# Side-chain variation at a minibinder interface with NIF3

The site examined on bacterial NGG1p interacting factor NIF3 posed a problem of mixed chemistry. Its helices presented alanines and larger aliphatic side chains among acidic and other polar groups, next to a loop bearing aromatic and charged residues. A binder had to cover the nonpolar surface without leaving buried polar groups short of partners.

Target sequence: MYKLIFYVPIDACEIVKSAIFATGAGTLGNYSNCCWQVLGEAKFIPTGNANPYIGIANEPETVAEYRVEILCTELDIELAVAALLNTHPYEKPAFEVYHPEEKYFSLYTQAL

Starting sequence of the 72-residue minibinder: NRRKPLEPADIAAFIELIARVRALAVQSREPNPDTRDVRRKAKELIRLFRQLPKSPGVDLTISLLQRILAAH

The predicted pose of the binder on its target:
């Protein structure tokens, strides 16, 4: 099992999630479209050499975003990343893929 | 480096194509897959994804499909 973690602006969150779920990601036994998400703030200062879509060079910016977590099987993880990259509003979205220690997957492995 | 949002019809079409790629990936991992059918579907999906605007996600999907094709 893999954990896909990504950061997405509020207005794109449900669209990006829909594409990822279409890959089979977030299926845990008899439950589908499983995720965890939290609303937060992305904060940054674009430098003078940046070409920002958001903000003004050298000024602080704050953008409301969801941090989303979706569990994926080995079968689905690569296609889930592809779906994220195809639908995310940024060309280089922030995301991470984790591979937790499998022998400690108690809740989800019992349901499968 | 924000890109233009996808239109709702384009998103729905993409989701449908992704579901087909997943179904093919499942089929290709069966113990004794129908190799001719797997290859036919992989070639068709590669053609369809090549008609979409270029993006890293489209490239990654084509790479996955090409690996399925090469294995069968």
């Amino acid at each position: 099992m893999y954990k896909l973690i990504f950061y997405v602006p509020i207005d794109a969150c449900e669209i990006v999630k829909s594409a990822i779920f279409a890959t089979g990601a977030g299926t845990l036994g008899n439950y589908s479209n499983c995720c965890w998400q939290v609303l937060g703030e992305a904060k940054f200062i674009p430098t003078g050499n940046a070409n920002p879509y958001i903000g003004i060079a050298n000024e602080p910016e704050t953008v409301a975003e969801y941090r989303v977590e979706i569990l994926c099987t080995e079968l689905d993880i690569e296609l889930a990343v592809a779906a994220l990259l195809n639908t995310h509003p940024y060309e280089k979205p922030a995301f991470e893929v984790y591979h937790p220690e499998e022998k400690y997957f108690s809740l989800y492995t019992q349901a499968l | 480096n924000r890109r233009k949002p996808l239109e709702p019809a384009d998103i729905a079409a993409f989701i449908e194509l992704i579901a087909r790629v997943r179904a093919l990936a499942v089929q290709s991992r069966e113990p004794n897959p129908d190799t001719r059918d797997v290859r036919r579907k992989a070639k068709e999906l590669i053609r369809l994804f090549r008609q979409l605007p270029k993006s890293p996600g489209v490239d990654l999907t084509i790479s996955l499909l090409q690996r399925i094709l090469a294995a069968h």

All structures and outcomes here came from computed predictions of the interface, and no affinity was measured. Each variant was compared with the template, the best design up to that point. Target residues are identified as such, and all others belong to the binder.

## The helical contacts and the N-terminal loop

Variant 1 combined R22S, S55V, L64A and R67F, and the predicted effect was strongly negative. In the template, R22 on helix 1 hydrogen-bonded to the backbone of target T23, loop residue S55 hydrogen-bonded to target N86, and R67 on helix 3 formed a salt bridge with target E78. L64 only grazed target E78 and L79. The variant could not be placed reliably, but valine and phenylalanine lack the polar groups they replaced, which may have contributed. The starting design remained the template.

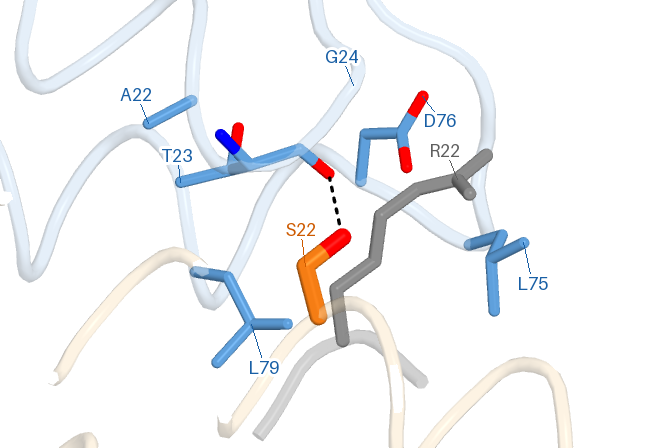
R22S near target T23, G24 and D76, with the old side chain in gray, the new one in orange and target residues in blue. Dashes in these pictures mark polar contacts in a single prediction; the description keeps to bonds found in a majority of the models.

Variant 2, carrying R2K, R3Y and L60M, was predicted to be harmless but no better. In the N-terminal loop, R3 had hydrogen-bonded to the backbone of target L85, N86, H88 and P89, whereas Y3 lay against target Y53, P89 and Y90. Position 2 shifted from target Y90 to E91, and M60 retained only target V81 among the leucine's partners. Aromatic packing may have offset the lost hydrogen bonds. The template was unchanged.

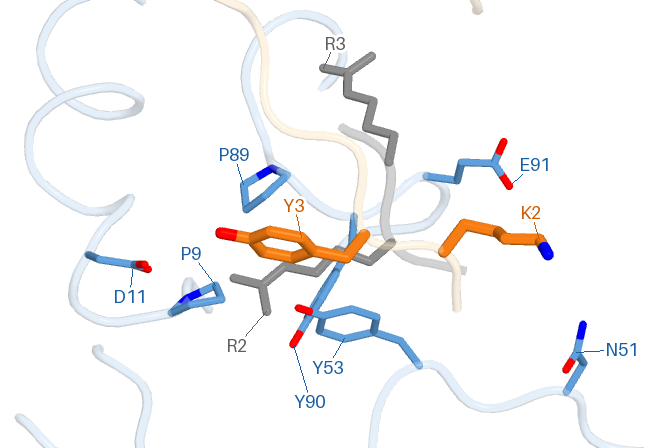
R3Y and R2K beside target Y53, P89, Y90 and E91.

For variant 3, I15N with T61Y, the prediction was strongly negative, and neither mutation was kept. I15 on helix 1 had covered target S18 and A19, while T61 on helix 3 sat at the fringe of target L79, A82 and N86. No dependable complex emerged. An amide on a largely nonpolar patch and a bulky ring facing the target helix were both plausible liabilities.

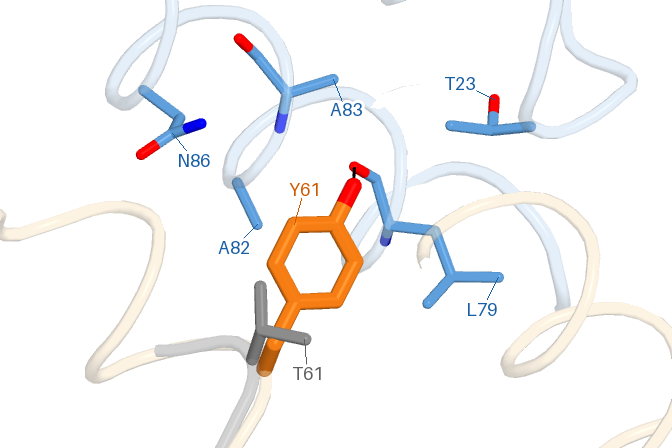
T61Y with target L79, A82 and N86.

Variant 4 introduced R2E, R29G and G57S, a set predicted to be very harmful and therefore discarded. R2 had rested on target Y90, R29 on target L75, and the G57 backbone had hydrogen-bonded to target N86. The new binding geometry was uncertain. Glycine could have loosened helix 1, serine could have crowded the backbone contact, or E2 could have been repelled by target E91.

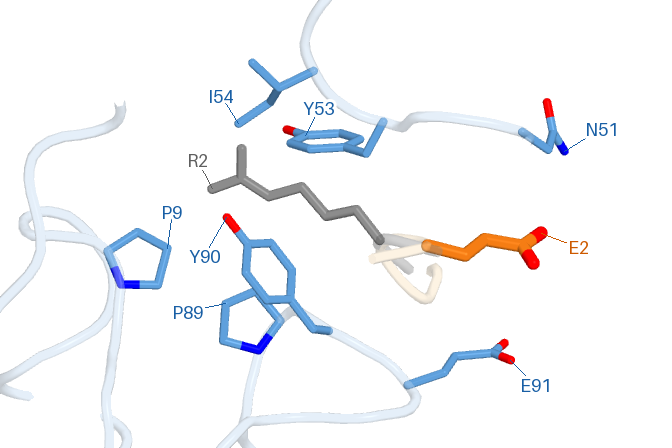
R2E near target Y53, Y90 and E91.

## The face of helix 1 and the start of helix 3

In variant 5, F14W, R29P and S55N had a negative predicted effect and were not retained. F14 had lain against target A83, N86 and T87, with S55 also engaging target N86. The model gave no trustworthy arrangement for the replacements. The larger indole may have fitted poorly, and proline may have distorted helix 1 near target L75.

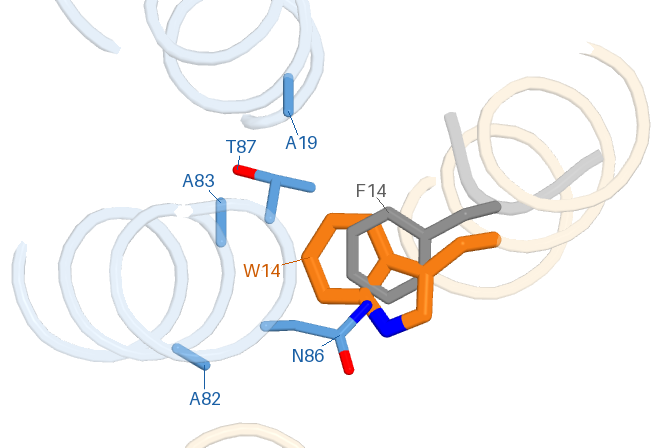
F14W opposite target A83, N86 and T87.

Variant 6 comprised N1L, F14Y, G57L and R67E; its predicted effect was strongly negative, leaving the template in place. The original residues had supplied backbone hydrogen bonds from N1 to target E91 and from G57 to target N86, along with the F14 packing and the R67 salt bridge. New contacts could not be assigned. Likely costs included a carboxylate facing target E78 and a bulky side chain where glycine had allowed a close approach.

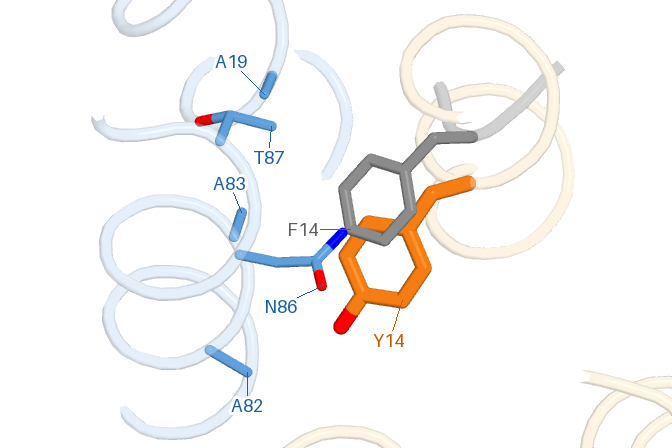
F14Y among target A19, A83, N86 and T87.

R2F, R3Y, F14Y and T61L, tested as variant 7, were together predicted to be harmful. F2 and Y3 contacted the target loop much as their counterparts had in variant 2. Y14 kept target N86 and T87 but lost A83, and L61 pressed against target A82. Nearby, I15 lost target S18, and I18 exchanged target A22 and L79 for A83. This suggested that the helical mutations had changed the seating of helix 1, although neither was tested alone. The set was dropped.

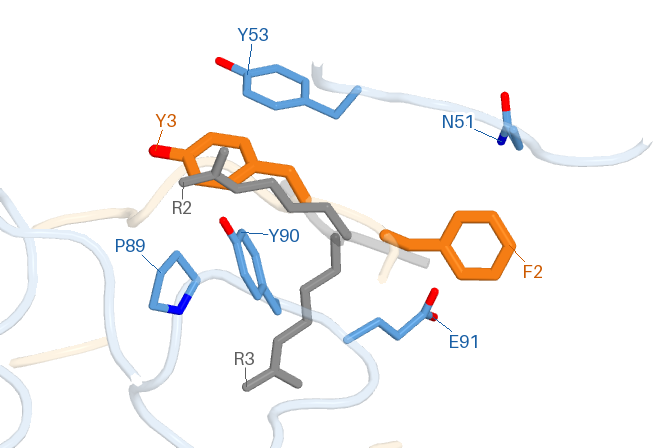
R3Y and R2F near target Y53, P89, Y90 and E91, with the old binder overlaid on the new pose.

Variant 8 joined N1I, I15F and P56F, with a negative predicted effect, and was set aside. N1 had paired with the backbone of target E91, I15 had met target S18 and A19, and P56 had brushed target L85. With no reliable model of the complex, crowding by either new phenyl ring remained conjecture.

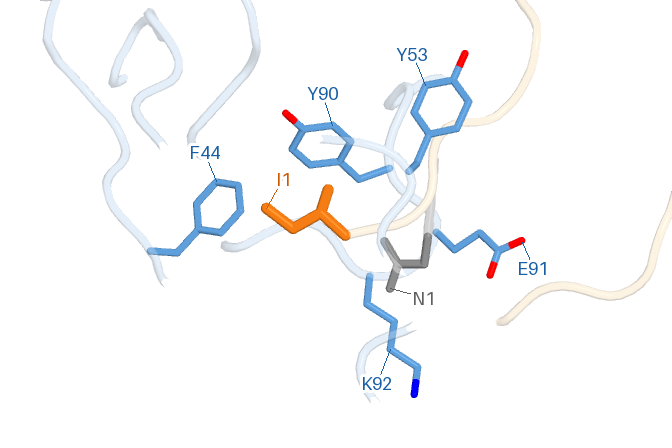
N1I beside target Y90, E91 and K92.

The mutations of variant 9, I11W and R29W, were predicted to be harmful. W11 preserved the contact with target I15 and added T87, while W29 stayed on target L75. Elsewhere, R3 gained a salt bridge to target D11 and L64 reached target L79, but F14 lost target A83 and I18 lost target L79. Large rings toward both ends of helix 1 may have lifted its middle off the surface. Neither was adopted.

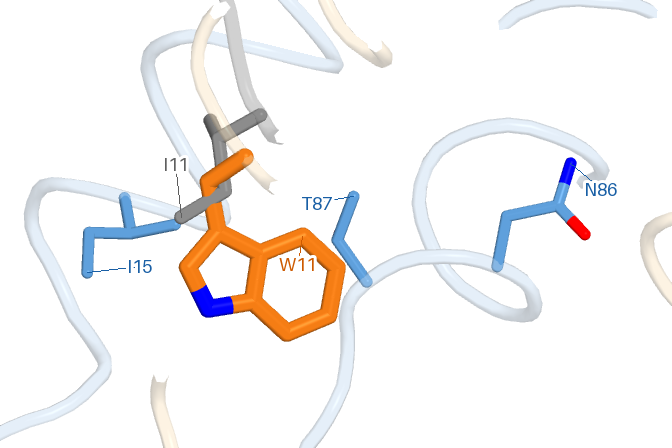
I11W with target I15, N86 and T87.

## Arginines around the rim

Variant 10 carried R22T, R29Q and R67Q, and its predicted effect was negative. T22 touched target T23 and L79 without the arginine's backbone hydrogen bond, Q29 scarcely reached target L75, and Q67 found no lasting partner. F14, I18 and L60 also lost some packing. Shorter, neutral side chains probably served this acidic edge less well, particularly at target E78, and the template kept its arginines.

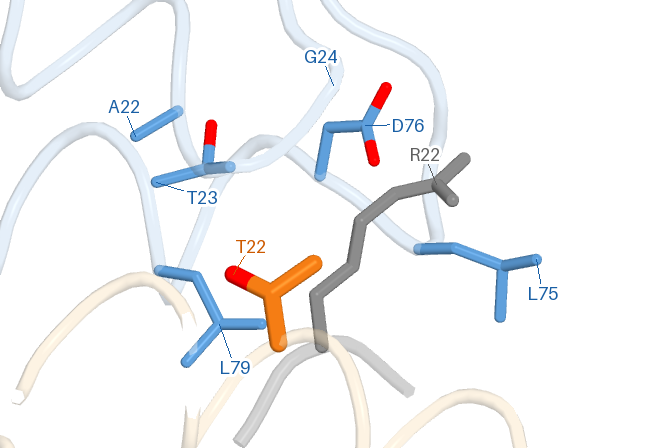
R22T near target T23, D76 and L79.

Variant 11, R3E with I11L, was predicted to be neutral and did not replace the template. E3 kept the main-chain hydrogen bond to target P89 but gave up those to target L85, N86 and H88. L11 covered target I15 as isoleucine had, P5 joined it there, and R22 gained contact with target L79. Tolerance of a charge reversal implied that the R3 side chain was dispensable or readily compensated.

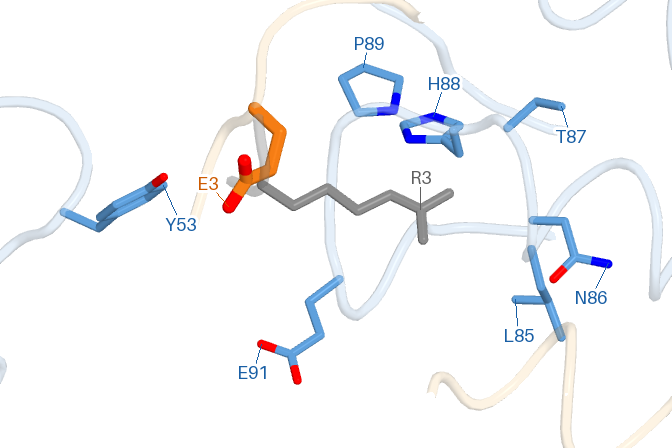
R3E alongside target L85, N86, H88 and P89.

## Along the target helix from L75 to T87

A negative effect was predicted for variant 12, which contained L6I, P56V and L60V. I6 and V56 turned marginal approaches into packing against target T87 and L85, respectively. V60, however, reached only target A82, whereas leucine had also spanned target E78 and V81. Valine's shorter reach and lower helix propensity may have outweighed the gains. None of these mutations was carried forward.

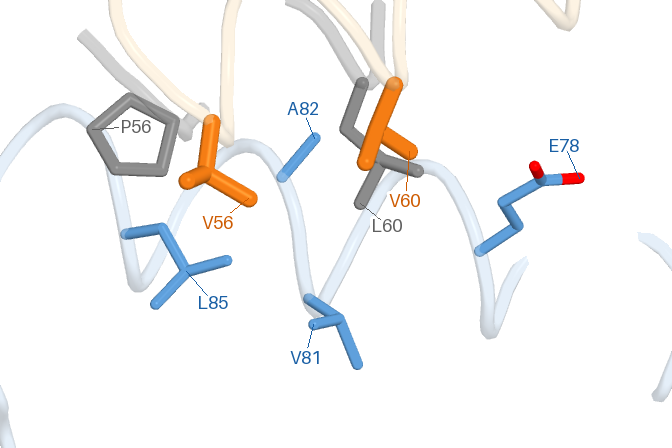
L60V and P56V facing target E78, V81, A82 and L85.

Variant 13 paired R29E with L60M and was predicted to be helpful. M60 spanned target E78, V81 and A82, as leucine had, while E29 largely withdrew from target L75. New packing appeared between L64 and target L79 and between R3 and target Y53. Flexible methionine may have let helix 3 settle, but L60M had also appeared in the neutral variant 2, and the contacts did not clearly explain the gain. This variant became the template.

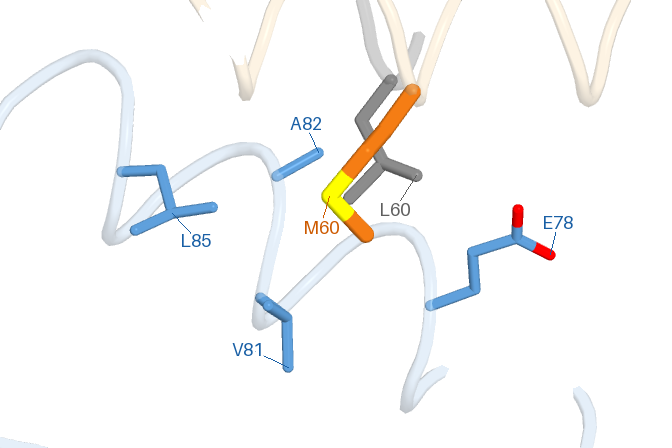
L60M against target E78, V81 and A82.

In variant 14, N1Q, V21E, A25V and S55N were predicted to be very harmful and were not kept. Q1 traded contacts with target Y90 and K92 for a backbone hydrogen bond to target E91, and R2 moved from that residue toward target D11, P89 and Y90. V25 gained packing on target L75, and N55 still hydrogen-bonded to target N86. E21 remained against target L79, putting a carboxylate on a leucine close to acidic residues. That mismatch or the shifted loop could have accounted for the loss.

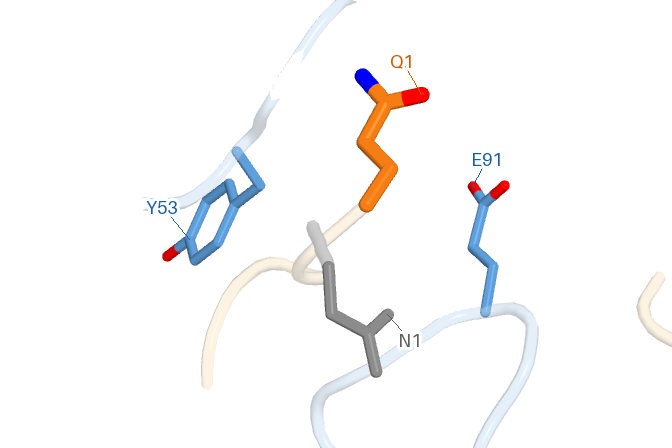
N1Q near target Y53 and E91, with the old binder overlaid on the new pose.

Variant 15 introduced R22H, E29R and L64F, with a positive predicted effect. In the template, R22 had touched target T23 and L79 and formed a salt bridge with target D76. H22 hydrogen-bonded to both target D76 and the target T23 backbone, and lay against target T23 and G24. The restored R29 regained target L75, while F64 laid a broader side chain over target E78 and L79. Any of these changes could have contributed, and all entered the template alongside M60.

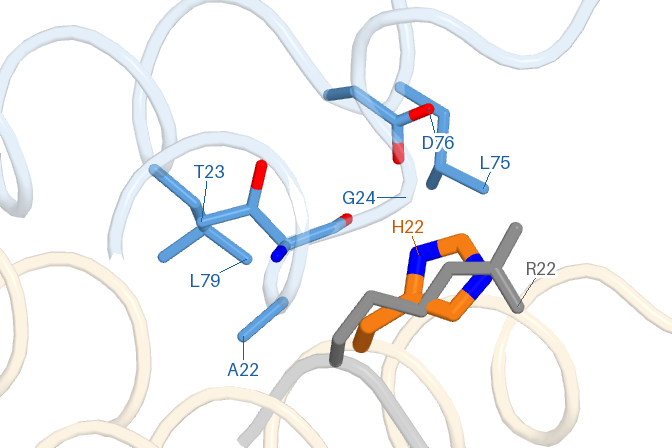
R22H with target T23, G24 and D76.

For variant 16, comprising L6Q, F14I, I15P and F64Y, the predicted effect was positive. I14 contacted target N86 and T87, where phenylalanine had met target A19, A83 and N86. P15 kept target S18 and A19 and also reached target I15. Y64 retained target E78 and L79, and Q6 stayed marginal. In the loop, R2 gained a salt bridge and a backbone hydrogen bond with target E91, while R3 lost hydrogen bonds to target N86 and H88. Compact residues may have seated helix 1 more comfortably, despite proline's usual cost in a helix. All four mutations were kept.

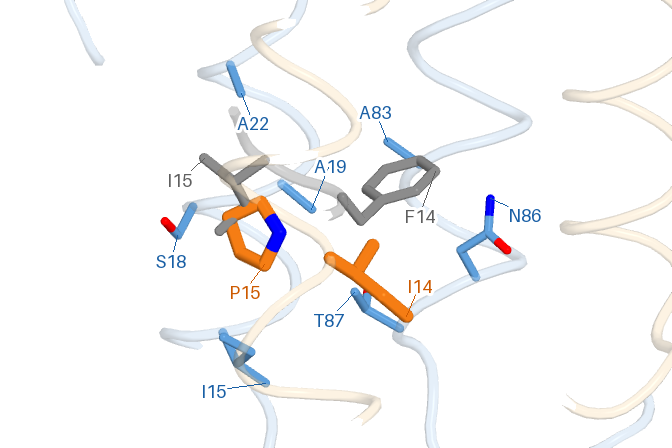
I15P and F14I near target I15, S18, A19, N86 and T87.

## The interface as a whole

Variant 16 was the best design overall and ranked far above the start in the predictions. Its net mutations were L6Q, F14I, I15P, R22H, L60M and L64Y.

Final sequence: NRRKPQEPADIAAIPELIARVHALAVQSREPNPDTRDVRRKAKELIRLFRQLPKSPGVDMTISYLQRILAAH

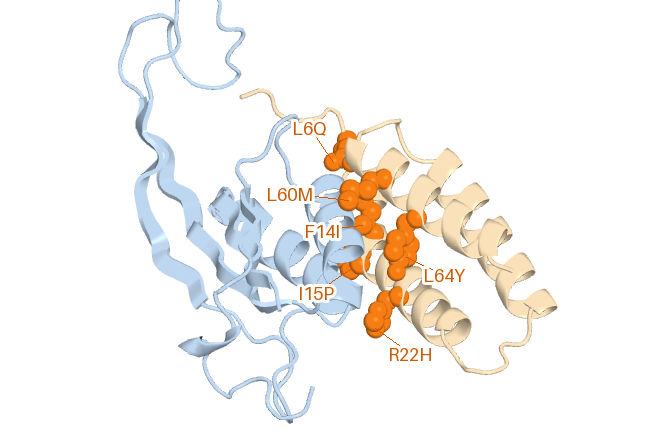
The final complex, with the target in pale blue, the binder in pale orange and side chains that differ from the start as orange spheres.

Because mutations were always tested in groups, preferences at individual positions remained inferences. The predictions favored a largely nonpolar center: compact residues at 14 and 15, aliphatic I18 and V21 on target L79, a side chain at 60 long enough to span target E78, V81 and A82, and an aromatic ring at 64. Around it they favored polar partners, with histidine or arginine at 22 for the target T23 backbone and R67 for target E78. Target N86 was held by T61 and the backbones of G57 and V58. Residues 1 to 4 ran along the target loop from P89 to K92, partly through main-chain hydrogen bonds, and position 3 tolerated very different side chains.

The predictions disfavored combinations that enlarged the ring at 14, added bulk at 57 or 61, shortened 60 or 64, replaced N1 or S55, placed an acid against target L79, or removed the positive charge facing target E78.